# Fitting a minibinder to ribosomal protein bS6

How do you cover a greasy patch that has charges all around it? The small ribosomal subunit protein bS6 poses this problem on its β-sheet, where hydrophobic side chains lie among glutamates and arginines. A binder has to bury nonpolar surface without cutting charged groups off from both water and a partner.

Here we compare variants of a 79-residue minibinder that meets the site with two helices and the loop between them. Every structure is a computed model, and every outcome is a prediction rather than a measurement.

Target sequence: MPMVICPQGGTMTRRYEAVCVLRPEEDAFTKGKEQVRSELTELGATFVKEHDMGLRTFAYPIKKLNQGHYFIFEVDMEPEKAHQTETALKHKEDLLRFLMVRQEA

Starting binder: SPMILRLAIARVLPNLNGIGTDDELRRVIEELLRNVRVAERRGESVVIMRVTLRGRRYRLTYTFDVRRETASLRVRRLN

Each variant is built on, and compared with, the baseline, meaning the best design so far.

## 1. p.Ile9Met and p.Leu13Arg

For the variant with p.Ile9Met and p.Leu13Arg, we'd expect far weaker binding than the baseline's. Both positions are in the binder's first helix, where Ile9 rests against target Glu17 and Val19, and Leu13 against target Val19, Tyr70 and Leu99. The variant cannot be placed reliably on the target. A charge in that hydrophobic patch is a plausible cause, though methionine may contribute.

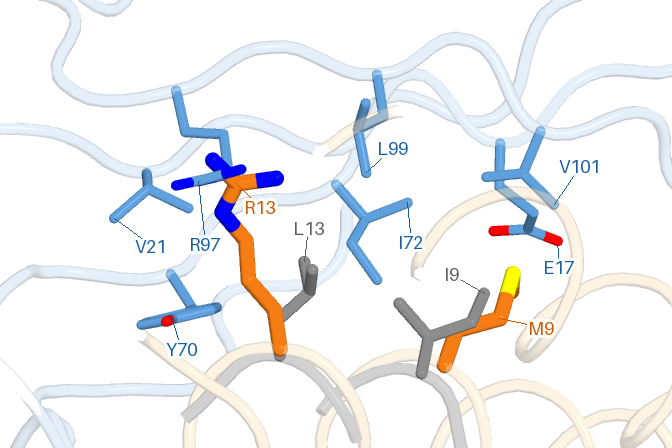
The p.Ile9Met and p.Leu13Arg variant overlaid on the baseline's pose, with old side chains gray, new ones orange and target residues, including Glu17, Tyr70 and Leu99, blue. Dashes in these pictures mark polar contacts in a single prediction; the discussion ignores those that don't recur across predictions.

## 2. p.Leu13Pro

When p.Leu13Pro is modeled, the complex is greatly destabilized. No dependable binding arrangement emerges. Proline probably cannot match leucine's reach toward target Val19, Tyr70 and Leu99, and it may also distort the helix.

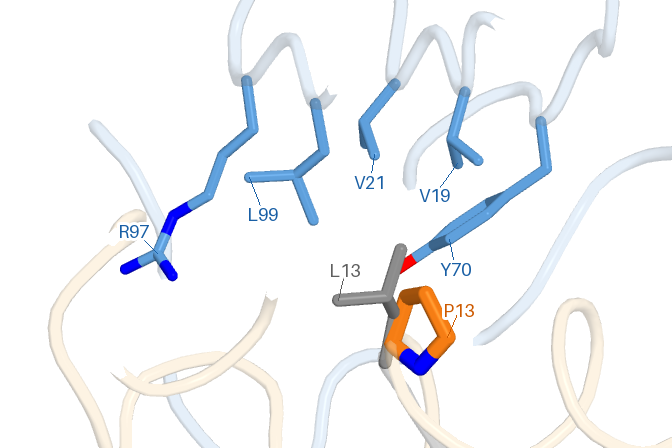
Binder p.Leu13Pro beside target Val19, Tyr70 and Leu99.

## 3. p.Gly18Met and p.Arg26His

The binder bearing p.Gly18Met and p.Arg26His is predicted to stick worse than the baseline. Gly18, in the loop, only grazes target Arg97, while Arg26, in the second helix, forms a salt bridge with target Glu86. The variant's placement is uncertain, and losing either that bridge or glycine's flexibility could be responsible.

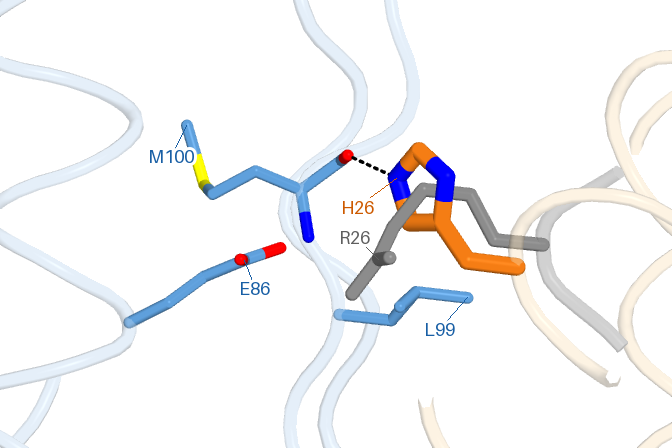
Binder p.Arg26His near target Glu86, Leu99 and Met100.

## 4. p.Asn15Gln and p.Asp22Leu

Together, p.Asn15Gln and p.Asp22Leu are predicted to leave binding about unchanged, so the baseline stays. Binder position 15 remains peripheral, near target Ala59. In the second helix, Leu22 gives up aspartate's salt bridge to target Arg97 but still meets target Leu99, which binder Arg26 now contacts too. Added packing may offset the lost bridge.

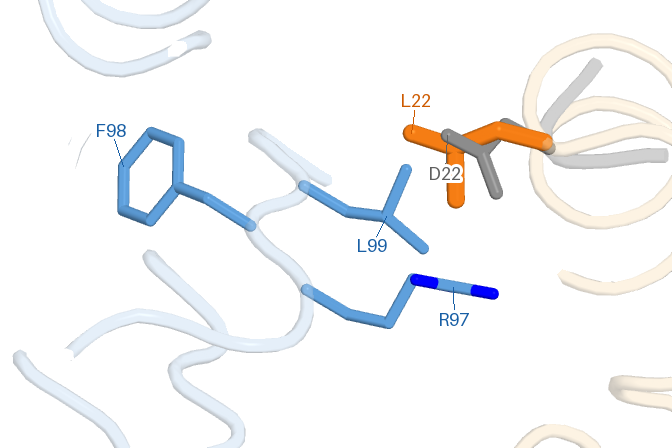
Binder p.Asp22Leu with target Arg97, Phe98 and Leu99.

## 5. p.Leu25Arg

With p.Leu25Arg, we'd expect much weaker binding than the baseline's. Leu25, in the second helix, only brushes target Arg97, yet the variant finds no convincing fit. Repulsion between the arginines, or disruption of the binder's own packing, could explain this.

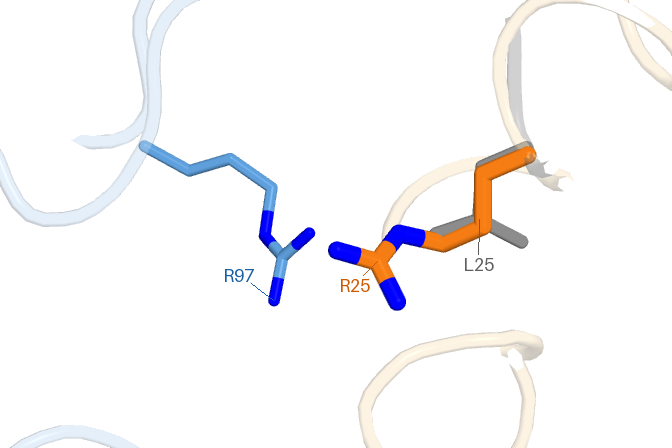
The p.Leu25Arg variant overlaid on the baseline's pose, near target Arg97.

## 6. p.Arg6Tyr and p.Asn15Val

When p.Arg6Tyr and p.Asn15Val are modeled, the complex is about as stable as before, and neither is kept. In the first helix, Arg6 forms salt bridges with target Glu17 and Glu74 and a hydrogen bond with His51. Tyrosine hydrogen-bonds to target His51 and Glu74 and lies against Glu17, His51, Met53 and Ile72, so its ring may compensate for the missing charge. Binder Val15 stays at the fringe.

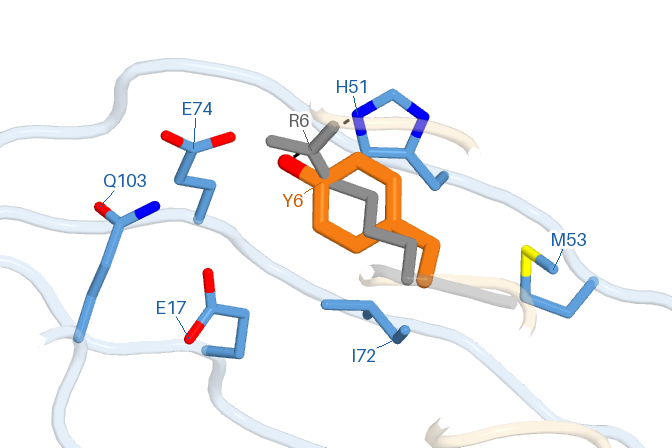
Binder p.Arg6Tyr among target Glu17, His51, Met53, Ile72 and Glu74.

## 7. p.Ala10Val and p.Glu30Gln

The binder bearing p.Ala10Val and p.Glu30Gln is predicted to stick better, and it becomes the baseline. In the first helix, Val10 keeps alanine's contact with target Met53 and also reaches Arg56. In the second, Gln30 skims target Val101, Arg102 and Glu104. Fuller packing or less negative charge near Glu104 could help, but the two mutations are not separated here.

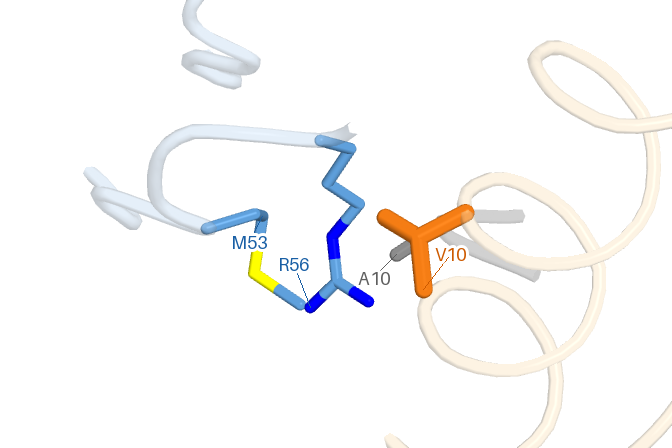
Binder p.Ala10Val beside target Met53 and Arg56.

## 8. p.Leu5Phe

In the computational screen, p.Leu5Phe is predicted to weaken binding. Leu5, in the first helix, touches target Glu17, Val101 and Gln103. Phenylalanine loses the Val101 contact, and binder Pro2 and Pro14 lose contacts too, suggesting that the ring shifts how the helix sits.

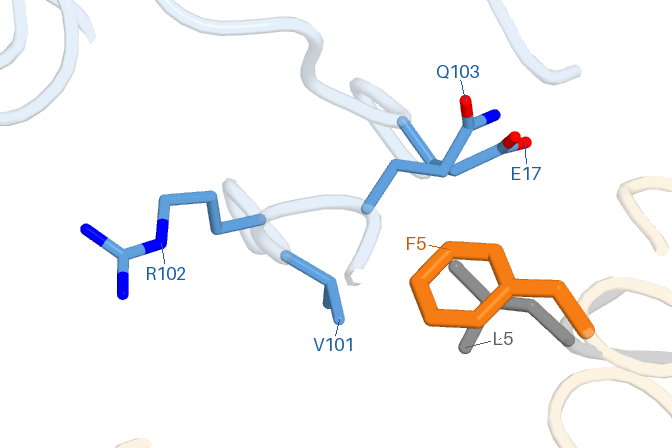
Binder p.Leu5Phe near target Glu17, Val101 and Gln103.

## 9. p.Leu33Arg

For p.Leu33Arg, we'd expect stronger binding than the baseline's, and the mutation is carried forward. Leu33, in the second helix, has no consistent target partner, whereas arginine forms a salt bridge with target Glu17. That pairing probably drives the gain, although other contacts rearrange: binder Val10 reaches target Tyr70, while binder Leu5 leaves target Glu17 and Val101.

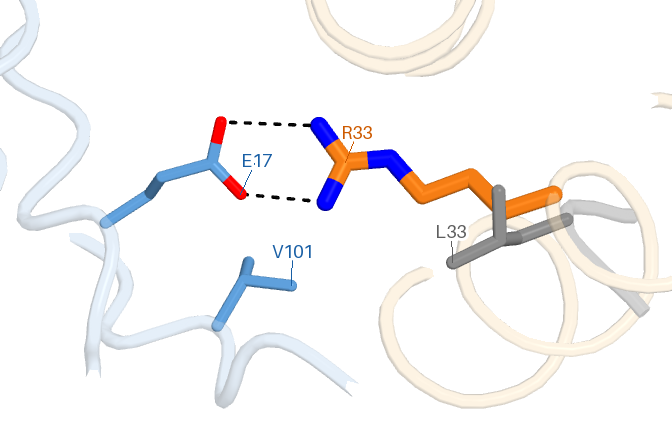
Binder p.Leu33Arg with target Glu17 and Val101.

## 10. p.Ile9Lys

When p.Ile9Lys is modeled, the complex is severely destabilized. Isoleucine sits against target Glu17 and Val19, and with lysine the binder has no well-defined placement. Despite the nearby glutamate, this position seems to need nonpolar bulk.

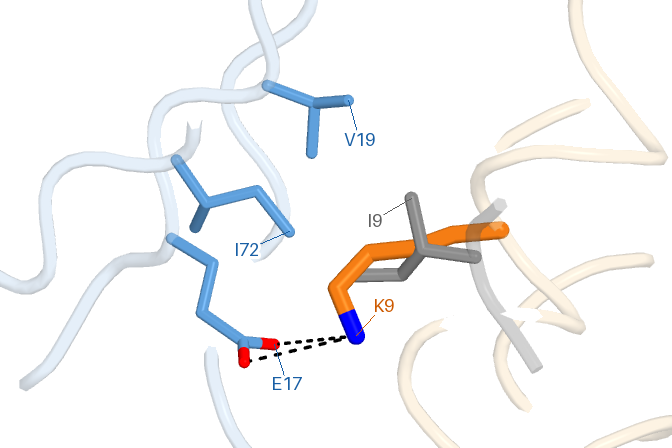
Binder p.Ile9Lys beside target Glu17, Val19 and Ile72.

## 11. p.Leu13Asp and p.Ile19Leu

The binder bearing p.Leu13Asp and p.Ile19Leu is predicted to stick far worse than the baseline. Beforehand, Leu13 contacts target Leu99 and the loop's Ile19 contacts target Tyr60; afterward, the model gives no trustworthy arrangement. The cost of burying aspartate is the likelier cause, in line with the other replacements of Leu13.

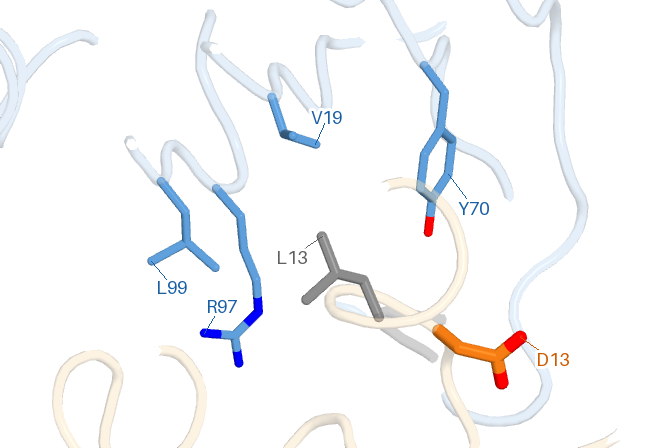
Binder p.Leu13Asp among target Val19, Tyr70, Arg97 and Leu99.

## 12. p.Leu25Lys

The screen predicts that p.Leu25Lys weakens binding. Position 25 trades a glancing contact with target Arg97 for one with Leu99. Meanwhile, binder Asp22 loses its salt bridge to target Arg97 and lies near the like-charged Glu86. As with arginine, a positive charge here appears to unsettle its surroundings.

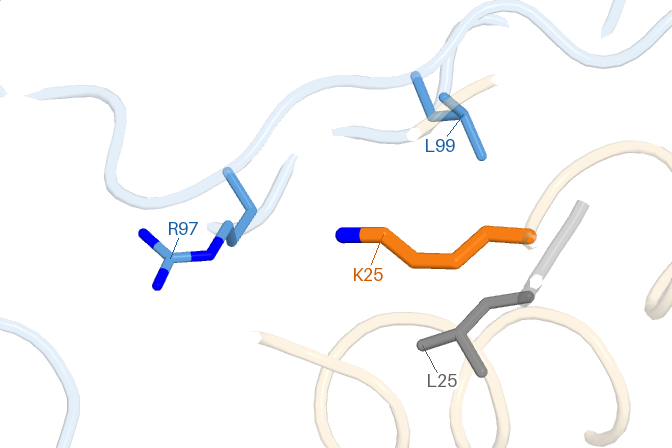
Binder p.Leu25Lys near target Arg97 and Leu99.

## 13. p.Gln30Glu and p.Val36Ile

With p.Gln30Glu and p.Val36Ile, we'd expect binding on par with the baseline's, and neither is kept. Gln30 hydrogen-bonds to the backbone of target Arg102 and leans on Glu104, while glutamate only grazes Arg102. Binder position 36 makes no lasting target contact either way. The contacts don't explain why the loss costs so little.

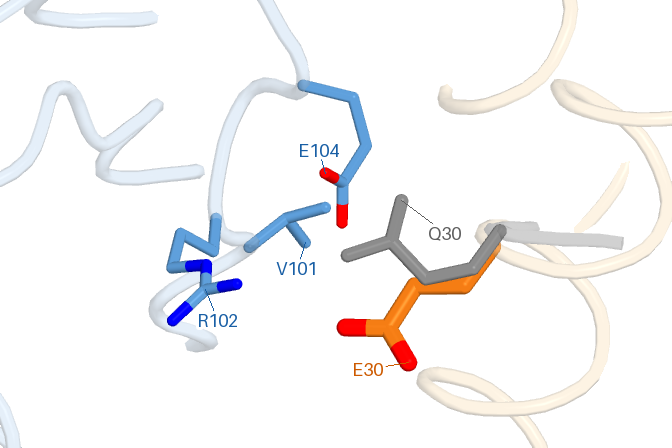
Binder p.Gln30Glu with target Val101, Arg102 and Glu104.

## 14. p.Arg6Gln

Modeling p.Arg6Gln gives a much less stable complex. In this baseline, Arg6 hydrogen-bonds to target His51 and lies across His51, Met53 and Ile72. Glutamine retains only the packing against His51. Since tyrosine is tolerated in variant 6, size and hydrogen bonding may matter more here than charge.

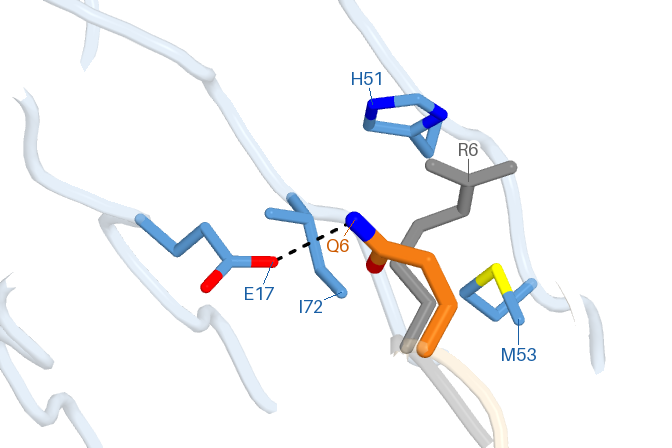
Binder p.Arg6Gln beside target His51, Met53 and Ile72.

## 15. p.Arg11Asn and p.Ile19Leu

The binder bearing p.Arg11Asn and p.Ile19Leu is predicted to stick far better, and it becomes the baseline. Arg11, in the first helix, holds a positive charge close to target Arg56, whereas asparagine has no regular target contact. Binder Leu19 meets target Tyr60 more lightly than isoleucine does, and binder Leu7 gains contact with target Met53. Relief of repulsion is the likeliest explanation, though neither mutation is tested alone.

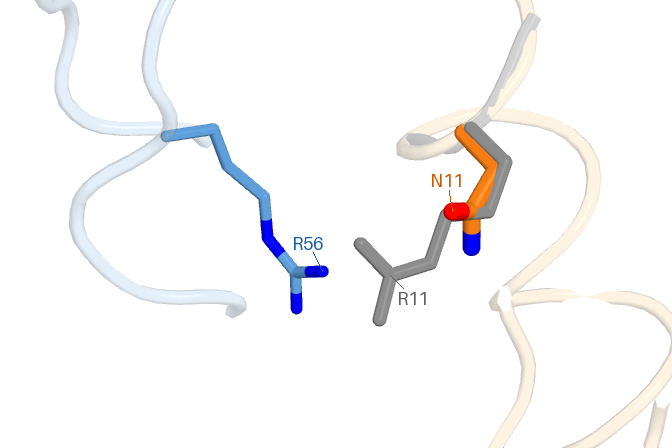
Binder p.Arg11Asn near target Arg56.

## 16. p.Ile9Val

In the screen, p.Ile9Val is predicted to weaken binding. Valine keeps the contact with target Val19 but not Glu17, and binder Asn17 loses its hydrogen bond to the backbone of target Tyr60. Being hydrophobic is apparently not enough, as one carbon of reach seems to count.

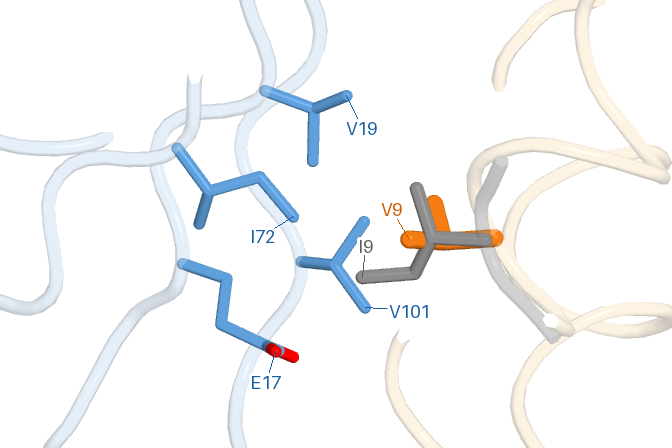
Binder p.Ile9Val among target Glu17, Val19, Ile72 and Val101.

## 17. p.Arg6Asn and p.Leu7Trp

For p.Arg6Asn with p.Leu7Trp, we'd expect far weaker binding than the baseline's. Asn6 preserves arginine's contacts with target His51, Met53 and Ile72, but Trp7 loses leucine's hold on Met53. Binder Arg37 also loses its hydrogen bond to the backbone of target Glu104. These changes don't fully explain so large a drop, and either mutation could be responsible.

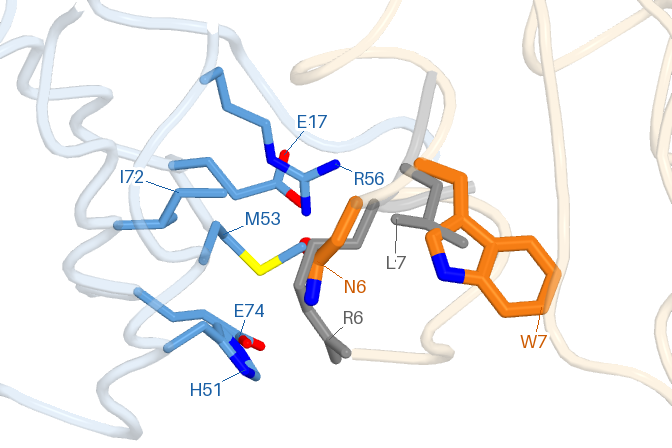
Binder p.Arg6Asn and p.Leu7Trp with target His51, Met53, Arg56 and Ile72.

## 18. p.Pro14Asp and p.Gln30Glu

When p.Pro14Asp and p.Gln30Glu are modeled, stability is essentially unaffected, so the baseline stays. Pro14, late in the first helix, nestles against target Arg56, Phe58 and Tyr70. Aspartate loses Phe58 but forms a salt bridge with Arg56 and a hydrogen bond with Tyr70, and the backbone hydrogen bond to target Ala59 survives. These polar gains may balance the lost packing and binder Glu30's looser contact with target Arg102.

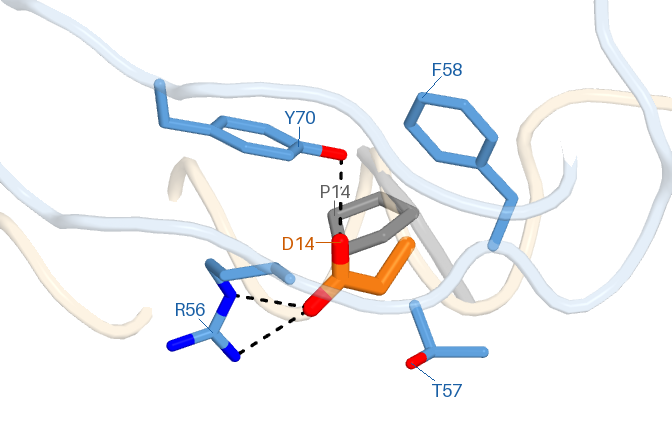
Binder p.Pro14Asp beside target Arg56, Phe58 and Tyr70.

## What this target wants

The best design is variant 15, which carries p.Ala10Val, p.Arg11Asn, p.Ile19Leu, p.Glu30Gln and p.Leu33Arg and is predicted to bind far better than the start.

Final binder: SPMILRLAIVNVLPNLNGLGTDDELRRVIQELRRNVRVAERRGESVVIMRVTLRGRRYRLTYTFDVRRETASLRVRRLN

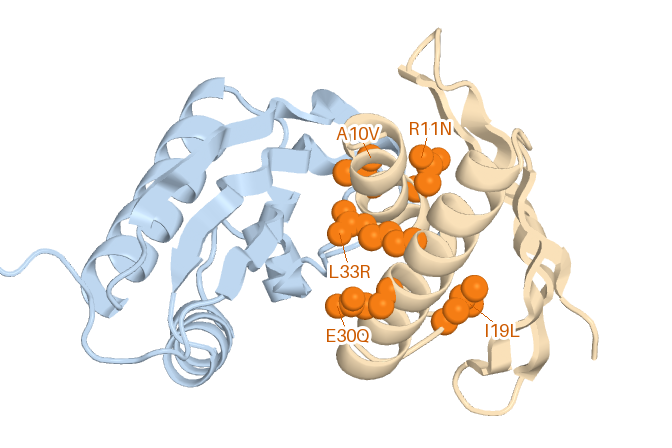
The whole final complex, with the target pale blue, the binder pale orange and side chains that differ from the start as orange spheres.

The predictions favor a closely fitted hydrophobic face on the first helix, with binder Ile9, Val10 and Leu13 covering target Val19, Met53, Tyr70 and Leu99. Binder position 6 suits a large hydrogen-bonding side chain, arginine or perhaps tyrosine, against target His51. Position 11 appears better off neutral than positive beside target Arg56.

On the second helix, the models favor complementary charges: binder Asp22 pairs with target Arg97, Arg26 with target Glu86, Arg33 with target Glu17, and Arg34 and Arg37 with target Glu104. Binder positions 14, 15, 22 and 30 look more tolerant, although that evidence comes from paired mutations.

The predictions argue against charge at binder positions 9 and 13, proline at 13, positive charge at 25, phenylalanine at 5, and smaller side chains at 6 or 9.